Changing a nanobody against a Dehalococcoidia SH3 domain protein

The starting design is a 126-residue nanobody (VHH) with no settled position on its target, an SH3 domain-containing protein from a Dehalococcoidia bacterium. All the structures here are computed, and each verdict rests on how the interface is predicted to fare, with no affinity measured.

Target sequence: MAQPAARFSPGESVVVAGTDSCLNIRAEANIEGQILDCLADGTVVTVLEGPQAQGNLNWWLIAAPEVNGWAAELYLAKR

Starting nanobody: EVQLLESGGGLVQAGDSLRLSCAASGRTRSLLAMGWFRQAPGKEREFVAAILIFLSRTYYADSVKGRFTISRDNAKNTVYLQMNSLKPEDTAIYYCAALGNPDGLGSTDSEDYNYWGQGTQVTVSS

In silico complex, binder last:
């Protein structure tokens, strides 16, 4: 049985892309998690951990200069 | 900049319990972990316990496993150290510490922690 390949690796730099406005950074890996910040397209972040599957989405713990938190994979792209 | 403020220290007898608190303020959204170190007279500062803010993982020094519990209030930037079955050997100044550098995530080495409280004295008499 093949396991799904993780899209990103810990320590990897990735970029916010394809949002309508900004990517919510949340305290928890789900759509009900408290929004801590919202990062514009083009923002580079560092992947810390993941993926965590919740609500038919993959979530990644990311680090940015002013905020850390969980972000949806859908709006993260390889640089 | 992050400030850490410990409270809850004191003098207790062997076998007693004590709960320490550490409140973080300032740029707390940059924090990845919070924890406790302690320093007894004539000894080097040693790791006690830590909690990873976003991953719900806890770490303990072997000397305190089963007796101490670290926890965090998700709504507050506050961590707690519940210390049960205290021994005279637990006598020390207890320091709250916080980590904001991703490179140190998961570390028990005091040099990897970026922010430190003033310390609170815990004294356990026989």
């Amino acid at each position: 049985m093949a396991q799904p390949a993780a899209r990103f690796s810990p320590g990897e730099s990735v970029v916010v892309a394809g949002t309508d406005s900004c990517l919510n950074i949340r305290a928890e890996a789900n759509i009900e998690g408290q929004i801590l910040d919202c990062l514009a397209d083009g923002t580079v972040v560092t992947v810390l951990e993941g993926p965590q599957a919740q609500g038919n989405l993959n979530w990644w713990l990311i680090a940015a200069p002013e905020v850390n938190g969980w972000a949806a994979e859908l709006y993260l792209a390889k640089r | 900049e992050v400030q850490l403020l410990e409270s809850g220290g004191g003098l207790v007898q062997a076998g007693d319990s004590l709960r320490l608190s550490c409140a973080a303020s300032g740029r707390t959204r940059s924090l990845l972990a919070m924890g406790w170190f302690r320093q007894a007279p004539g000894k080097e500062r040693e790791f006690v316990a830590a909690i990873l803010i976003f991953l719900s993982r806890t770490y303990y020094a072997d000397s305190v496993k089963g007796r101490f519990t670290i926890s965090r209030d998700n709504a507050k930037n506050t961590v707690y150290l519940q210390m049960n079955s205290l021994k005279p050997e637990d006598t020390a100044i207890y320091y709250c510490a916080a980590l904001g550098n991703p490179d140190g995530l998961g570390s028990t080495d005091s040099e990897d922690y970026n922010y430190w409280g003033q310390g609170t004295q815990v004294t356990v008499s026989s």

Numbering runs sequentially along each chain and follows no antibody scheme. Every change is made in the binder, and each round is compared with the template, meaning the best design so far.

Round 1 makes L31I in CDR1, and it comes out behind in the prediction. Isoleucine keeps leucine's size and greasiness but branches closer to the backbone. Neither version has a reliable placement on the target, so no contact explains the difference.

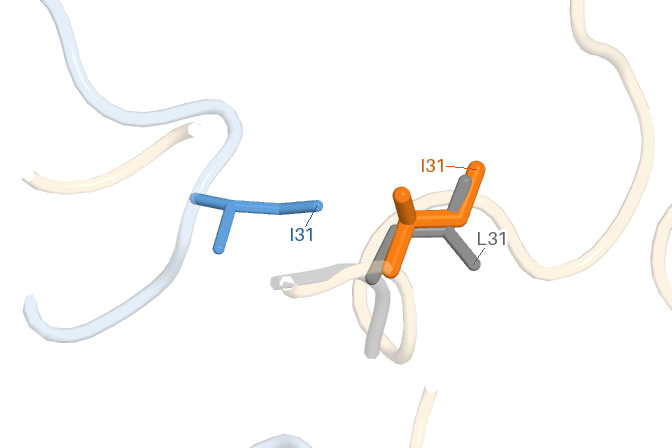
L31I near the target's own I31, with the old binder laid onto the new pose, the old side chain in gray, the new one in orange and the target residue in blue. In every panel, a dashed line is a polar contact in that particular model; the text follows the consensus of the predictions, so the two can differ.

Round 2 tries L32F, which is predicted to diminish binding. This puts a larger, flat aromatic ring into CDR1. The nanobody's position remains uncertain, and the starting design stays the template.

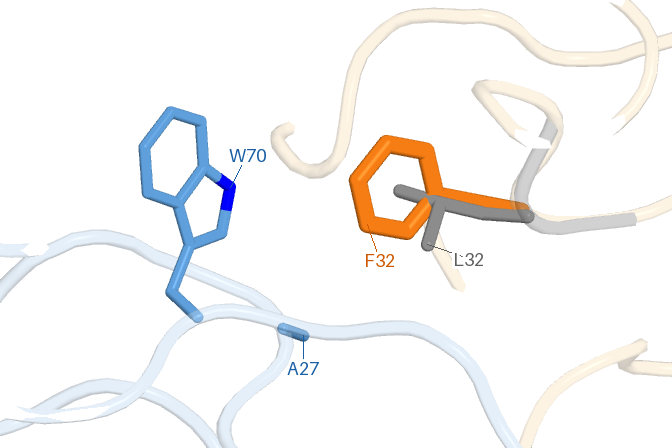
L32F with target A27 and W70, the old binder laid onto the new pose.

Round 3 combines L31G+L32Q, and the pair is predicted to be damaging. CDR1 gives up two hydrophobic side chains for a flexible glycine and a polar amide, still without finding a definite place on the target.

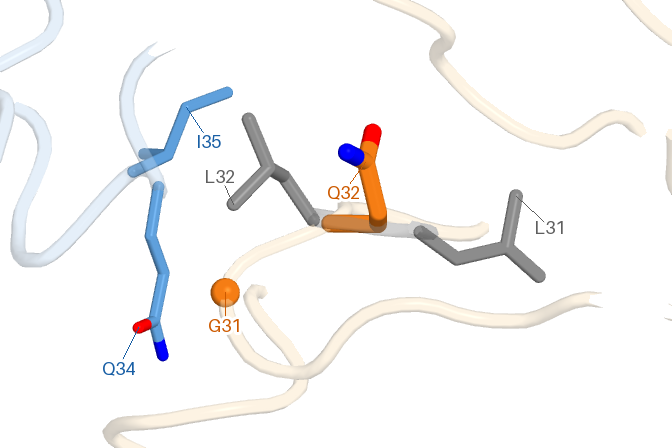
L31G+L32Q with target Q34 and I35, the old binder laid onto the new pose.

In round 4, R29L+M34I+L55V comes out behind the template. The changes remove a charge and replace a methionine in CDR1, and shorten a side chain in CDR2. With no dependable pose, their effects cannot be traced to contacts.

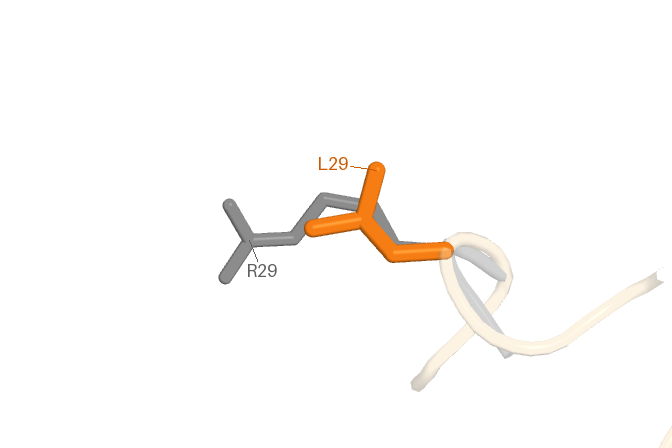
R29L, the old binder laid onto the new pose, with no target residue close enough to draw.

Round 5 tests R29L+M34I+G100T, which is predicted to diminish binding. The same CDR1 pair now comes with a threonine that should restrict the CDR3 backbone more than glycine does. The placement is again unresolved, and nothing is carried forward.

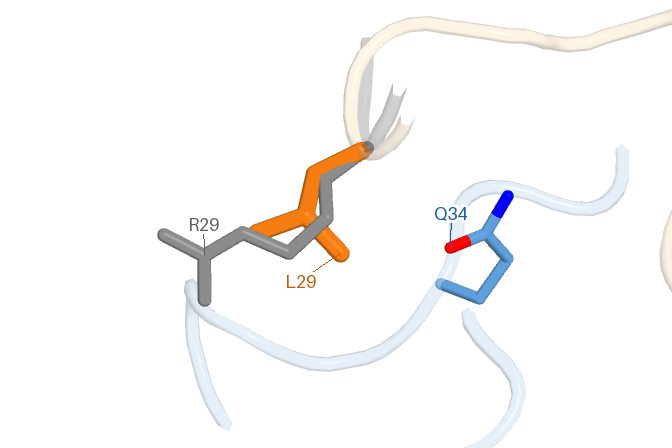
R29L with target Q34, the old binder laid onto the new pose.

Round 6 makes N114D in CDR3, and the modelled interface improves. The nanobody now takes up a defined position, although D114 makes no lasting contact with the target. Turning the amide into a negative carboxylate may act through loop shape or overall charge, but the contacts do not explain the gain. N114D enters the template.

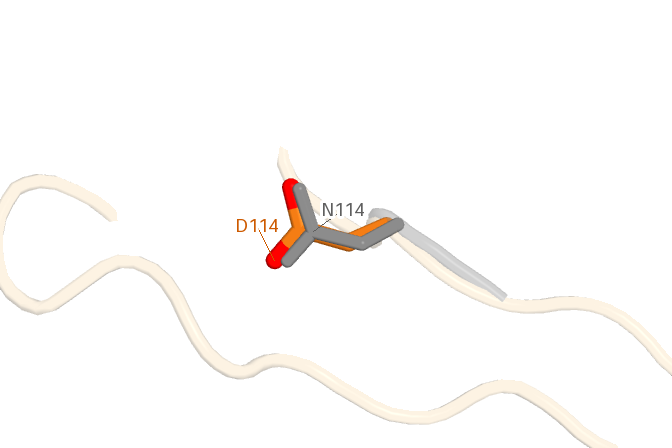
N114D, with no target residue close enough to draw.

Round 7 brings L55V+L105Y, predicted to boost binding greatly. In CDR2, L55 lay against target E49, L61 and W70, and the shorter valine keeps E49 and W70. In CDR3, L105 had no steady partner, whereas tyrosine rests on the target's strand residues L48 and E49 and hydrogen bonds to E49.

Tyrosine suits such a mixed patch, offering a ring to the leucine and a hydroxyl that can bond with polar groups. Those new contacts are a plausible source of the gain, though this round does not separate the two changes. Both are kept.

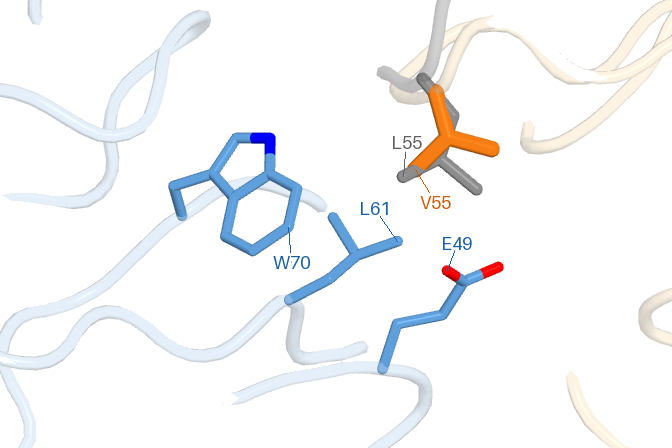
L55V with target E49, L61 and W70.

With S30G+V55R+P102M in round 8, the modelled interface deteriorates sharply. G30 retains the backbone hydrogen bond to target N68. R55 stays against target E49 and W70 and forms a salt bridge with E49, but the binder's R57 loses its own bridge to that glutamate. In CDR3, P102 sat on target A63, while methionine lies against T46 and L48 instead.

Binder R29 also loses its packing against target L36 and a backbone hydrogen bond to N68. The new contacts seem to come at the expense of established ones, and the template is unchanged.

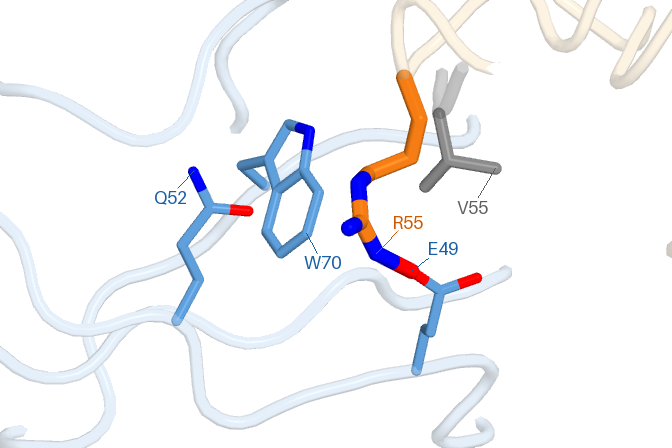
V55R with target E49, Q52 and W70.

Round 9 pairs F54Y+Y105V and comes out far behind, with no reliable pose left. In the template, F54 of CDR2 nestles among target L36, L61, N68 and G69, and its backbone hydrogen bonds to W70. An added hydroxyl may be hard to accommodate in that partly greasy site, while valine at 105 lacks the reach and hydroxyl that tyrosine offers target L48 and E49. Either change, or both, could be responsible.

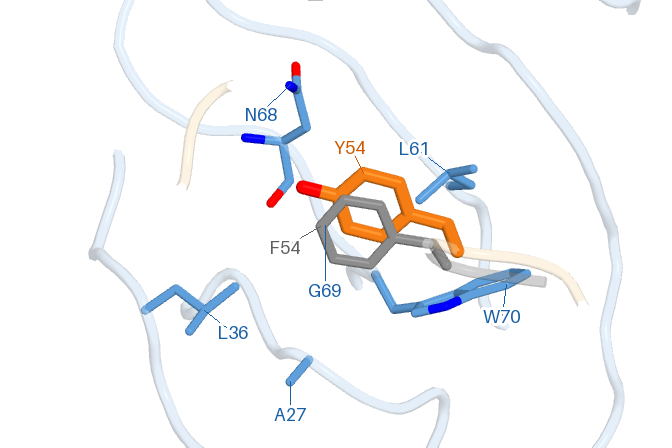
F54Y with target A27, L36, L61, N68, G69 and W70, the variant laid onto the earlier design's pose.

Round 10, R29K+L52I+Y105F, is predicted to be damaging. K29 preserves arginine's hydrogen bonds to target L36 and N68, but its packing shifts from L36 to V67. In CDR2, L52 only grazed target E49, and isoleucine loses even that. F105 lies against target L48 and L61 without tyrosine's packing or hydrogen bond to E49, and binder V55 also comes away from E49. A looser hold around this glutamate is a reasonable reading, and none of the changes is kept.

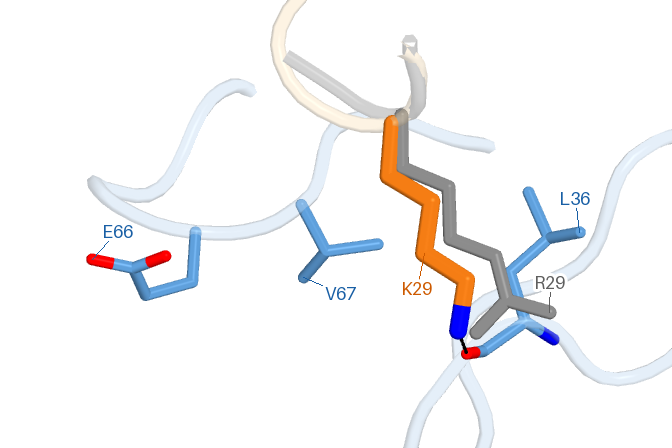
R29K with target L36, E66 and V67.

Round 11 introduces S30R+L31I+G100T and comes out ahead in the prediction. Position 30 keeps its backbone hydrogen bond to target N68, and the arginine now lies against E66 in a target loop. A long, positive side chain should suit that acidic neighbor, although no salt bridge appears between them. I31 brushes target N68 just as leucine did, and position 100 stays out of steady contact. Elsewhere, binder Y105 gains a contact with target L61.

All three changes join the template. L31I alone fell behind in round 1, so it may be a passenger here or behave differently in this background.

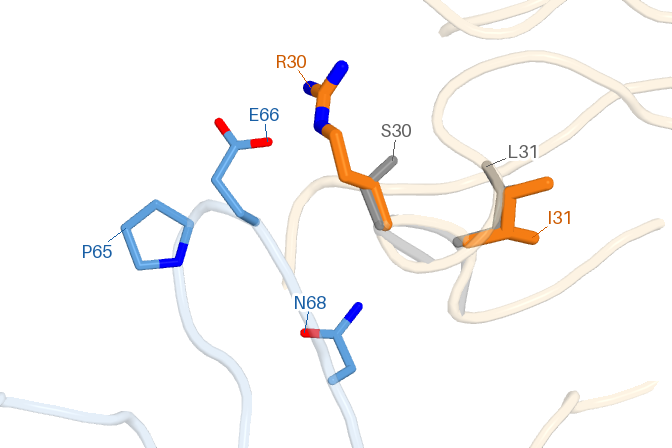
S30R+L31I with target P65, E66 and N68.

In round 12, S56D+N101D+D103R is predicted to be tolerated, finishing about level with the template. None of these positions, 56 in CDR2 or 101 and 103 in CDR3, holds a contact with the target before or after. That may be why so much rearranged charge has so little net effect. The template stays as it is.

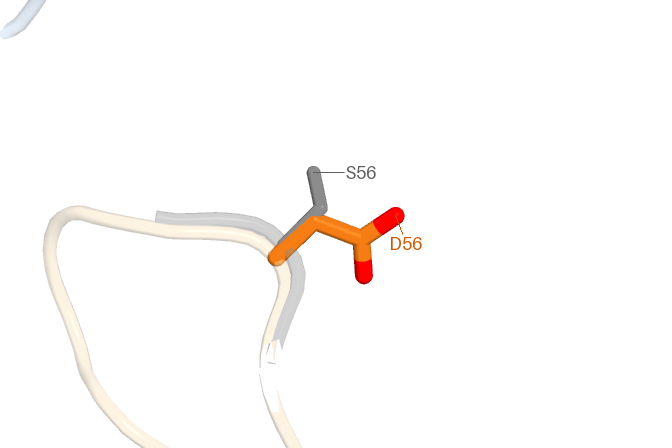
S56D, with no target residue close enough to draw.

Round 13 makes R29L+M34I+S56P, which is predicted to be advantageous. L29 gives up arginine's hydrogen bond to the backbone of target L36, but still rests against L36 and V67 and keeps its main-chain hydrogen bonds with N68. Leucine is a natural match for those two hydrophobic strand residues. Positions 34 and 56 have no steady target contact in either form, so any contribution is probably indirect, such as proline stiffening CDR2.

The three are carried forward together. R29L+M34I was part of the sets that fell behind in rounds 4 and 5, but with different companions and before the nanobody had a settled position.

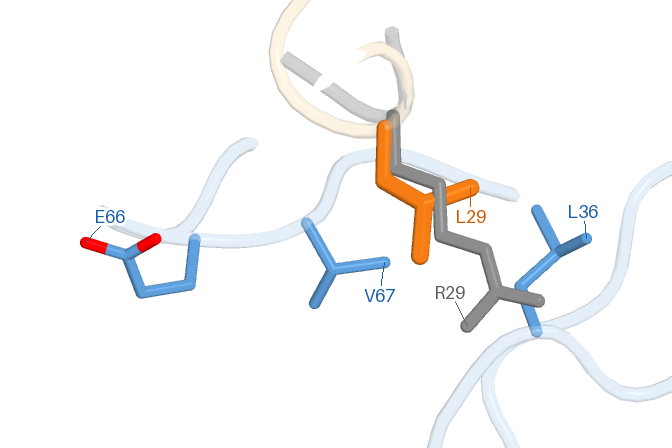
R29L with target L36, E66 and V67.

Round 14 tries R27H in CDR1, and the prediction is essentially unchanged. Arginine forms a salt bridge with target E66, which the shorter, mostly neutral histidine only skims. The bridge apparently adds little, as is common for charge pairs that compete with water. The template retains R27.

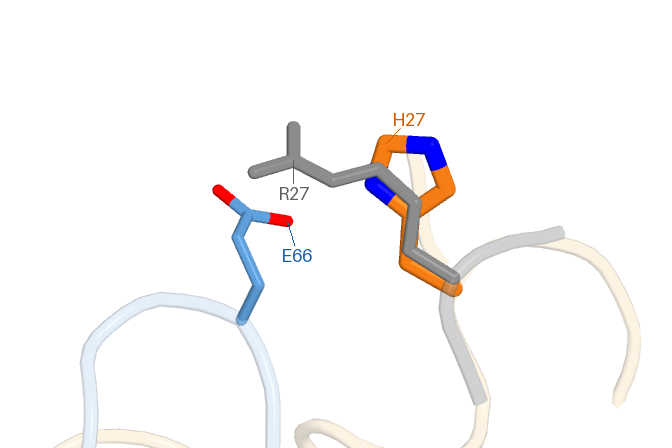
R27H with target E66.

Round 15 tests R30Y+L32Y, predicted to diminish binding severely. In the template, R30 lies along target E66 with its backbone bonded to N68, and L32 sits against target L48 and N68. With both tyrosines, the nanobody can no longer be placed with confidence. Two bulky rings may crowd this stretch of CDR1, and losing the positive charge beside target E66 could add to the cost.

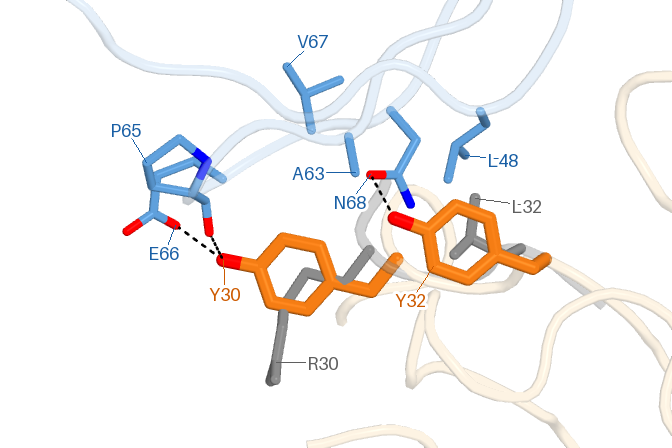
R30Y+L32Y with target L48, A63, P65, E66, V67 and N68.

Round 16 makes Y105N, and the modelled interface deteriorates badly. Tyrosine covered target L48, E49 and L61 and hydrogen bonded to E49, while asparagine holds on to none of them. Binder P102 picks up target L48, but L29 loses a backbone hydrogen bond to target N68, F54 leaves target A27, and V55 leaves target E49.

This single change isolates the importance of position 105. A small polar side chain does not replace the tyrosine, and the losses in CDR1 and CDR2 suggest that its ring helps seat the whole nanobody.

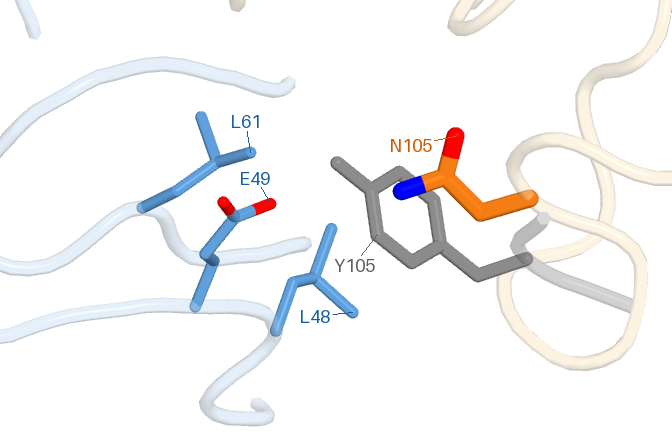
Y105N with target L48, E49 and L61.

In round 17, I31L+R57K+P102Q comes out far behind in the prediction. Position 31 still just brushes target N68, and K57 keeps the salt bridge to target E49. Q102 remains against target A63 and adds a hydrogen bond to T46, while binder L29 loses a backbone hydrogen bond to target N68. These modest shifts do not fully explain so large a drop. Proline's rigidity or arginine's broader charged group may matter, and the template keeps both.

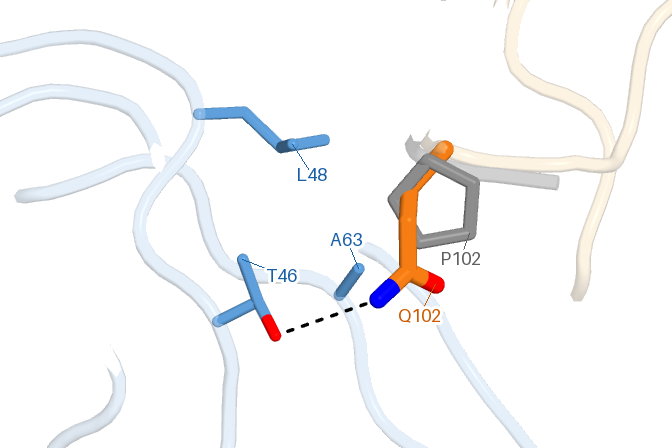
P102Q with target T46, L48 and A63.

Round 18 combines L29V+L32P+P102K, which is predicted to be highly damaging and leaves no trustworthy pose. In the template, L29 meets target L36, V67 and N68, L32 meets L48 and N68, and P102 meets A63. Valine shortens the reach at 29, proline may distort CDR1, and lysine brings a charge to a small nonpolar contact. Every set that replaces P102 falls far behind, which hints that this proline matters, but it is never changed alone.

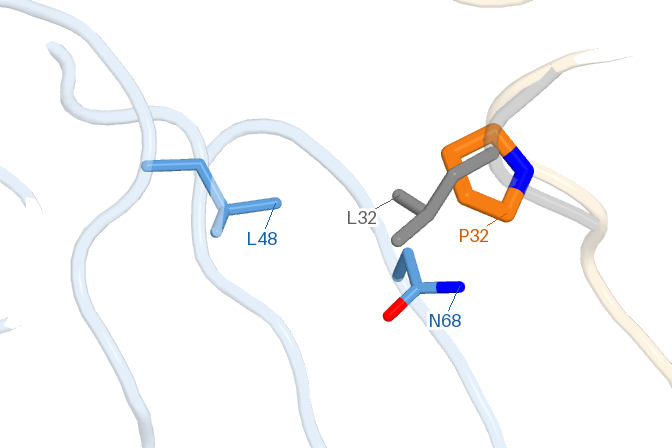
L32P with target L48 and N68, the variant laid onto the earlier design's pose.

The best design overall is the template from round 13, carrying R29L+S30R+L31I+M34I+L55V+S56P+G100T+L105Y+N114D. It comes out far ahead of the starting nanobody in the prediction, with a confidently modelled interface.

Final nanobody: EVQLLESGGGLVQAGDSLRLSCAASGRTLRILAIGWFRQAPGKEREFVAAILIFVPRTYYADSVKGRFTISRDNAKNTVYLQMNSLKPEDTAIYYCAALTNPDGYGSTDSEDYDYWGQGTQVTVSS

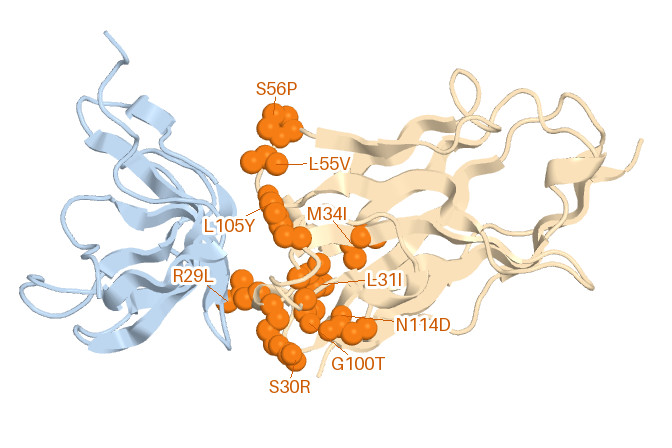
The whole final complex, with the target in pale blue, the binder in pale orange and the side chains that differ from the start as orange spheres.

Against this target, the predictions favor a binder that covers the hydrophobic strand residues while meeting the polar groups of E49 and N68. The clearest preference is tyrosine at binder position 105, spanning target L48, E49 and L61 and hydrogen bonding to E49. In CDR2, the favored arrangement has F54 among target A27, L36, L61, N68 and G69, a compact V55 against E49 and W70, and R57 paired with E49. In CDR1, it has leucine at 29 against target L36 and V67, leucine at 32 against L48 and N68, and arginine at 30 beside E66, with the backbone at 29 and 30 bonded to N68. The predictions also support keeping P102 over target A63, and D114 despite its lack of a steady contact.

They disfavor a small side chain at 105 most directly. On the weaker evidence of combined changes, they also argue against removing the hydroxyl at 105 or adding one at 54, placing a second arginine beside target E49, putting rings or proline at 32, and replacing P102. There appears to be more freedom at binder positions 27, 56, 101 and 103, whereas an extra salt bridge or hydrogen bond is not predicted to pay off in variants where the CDR1 backbone loses part of its hold on target N68.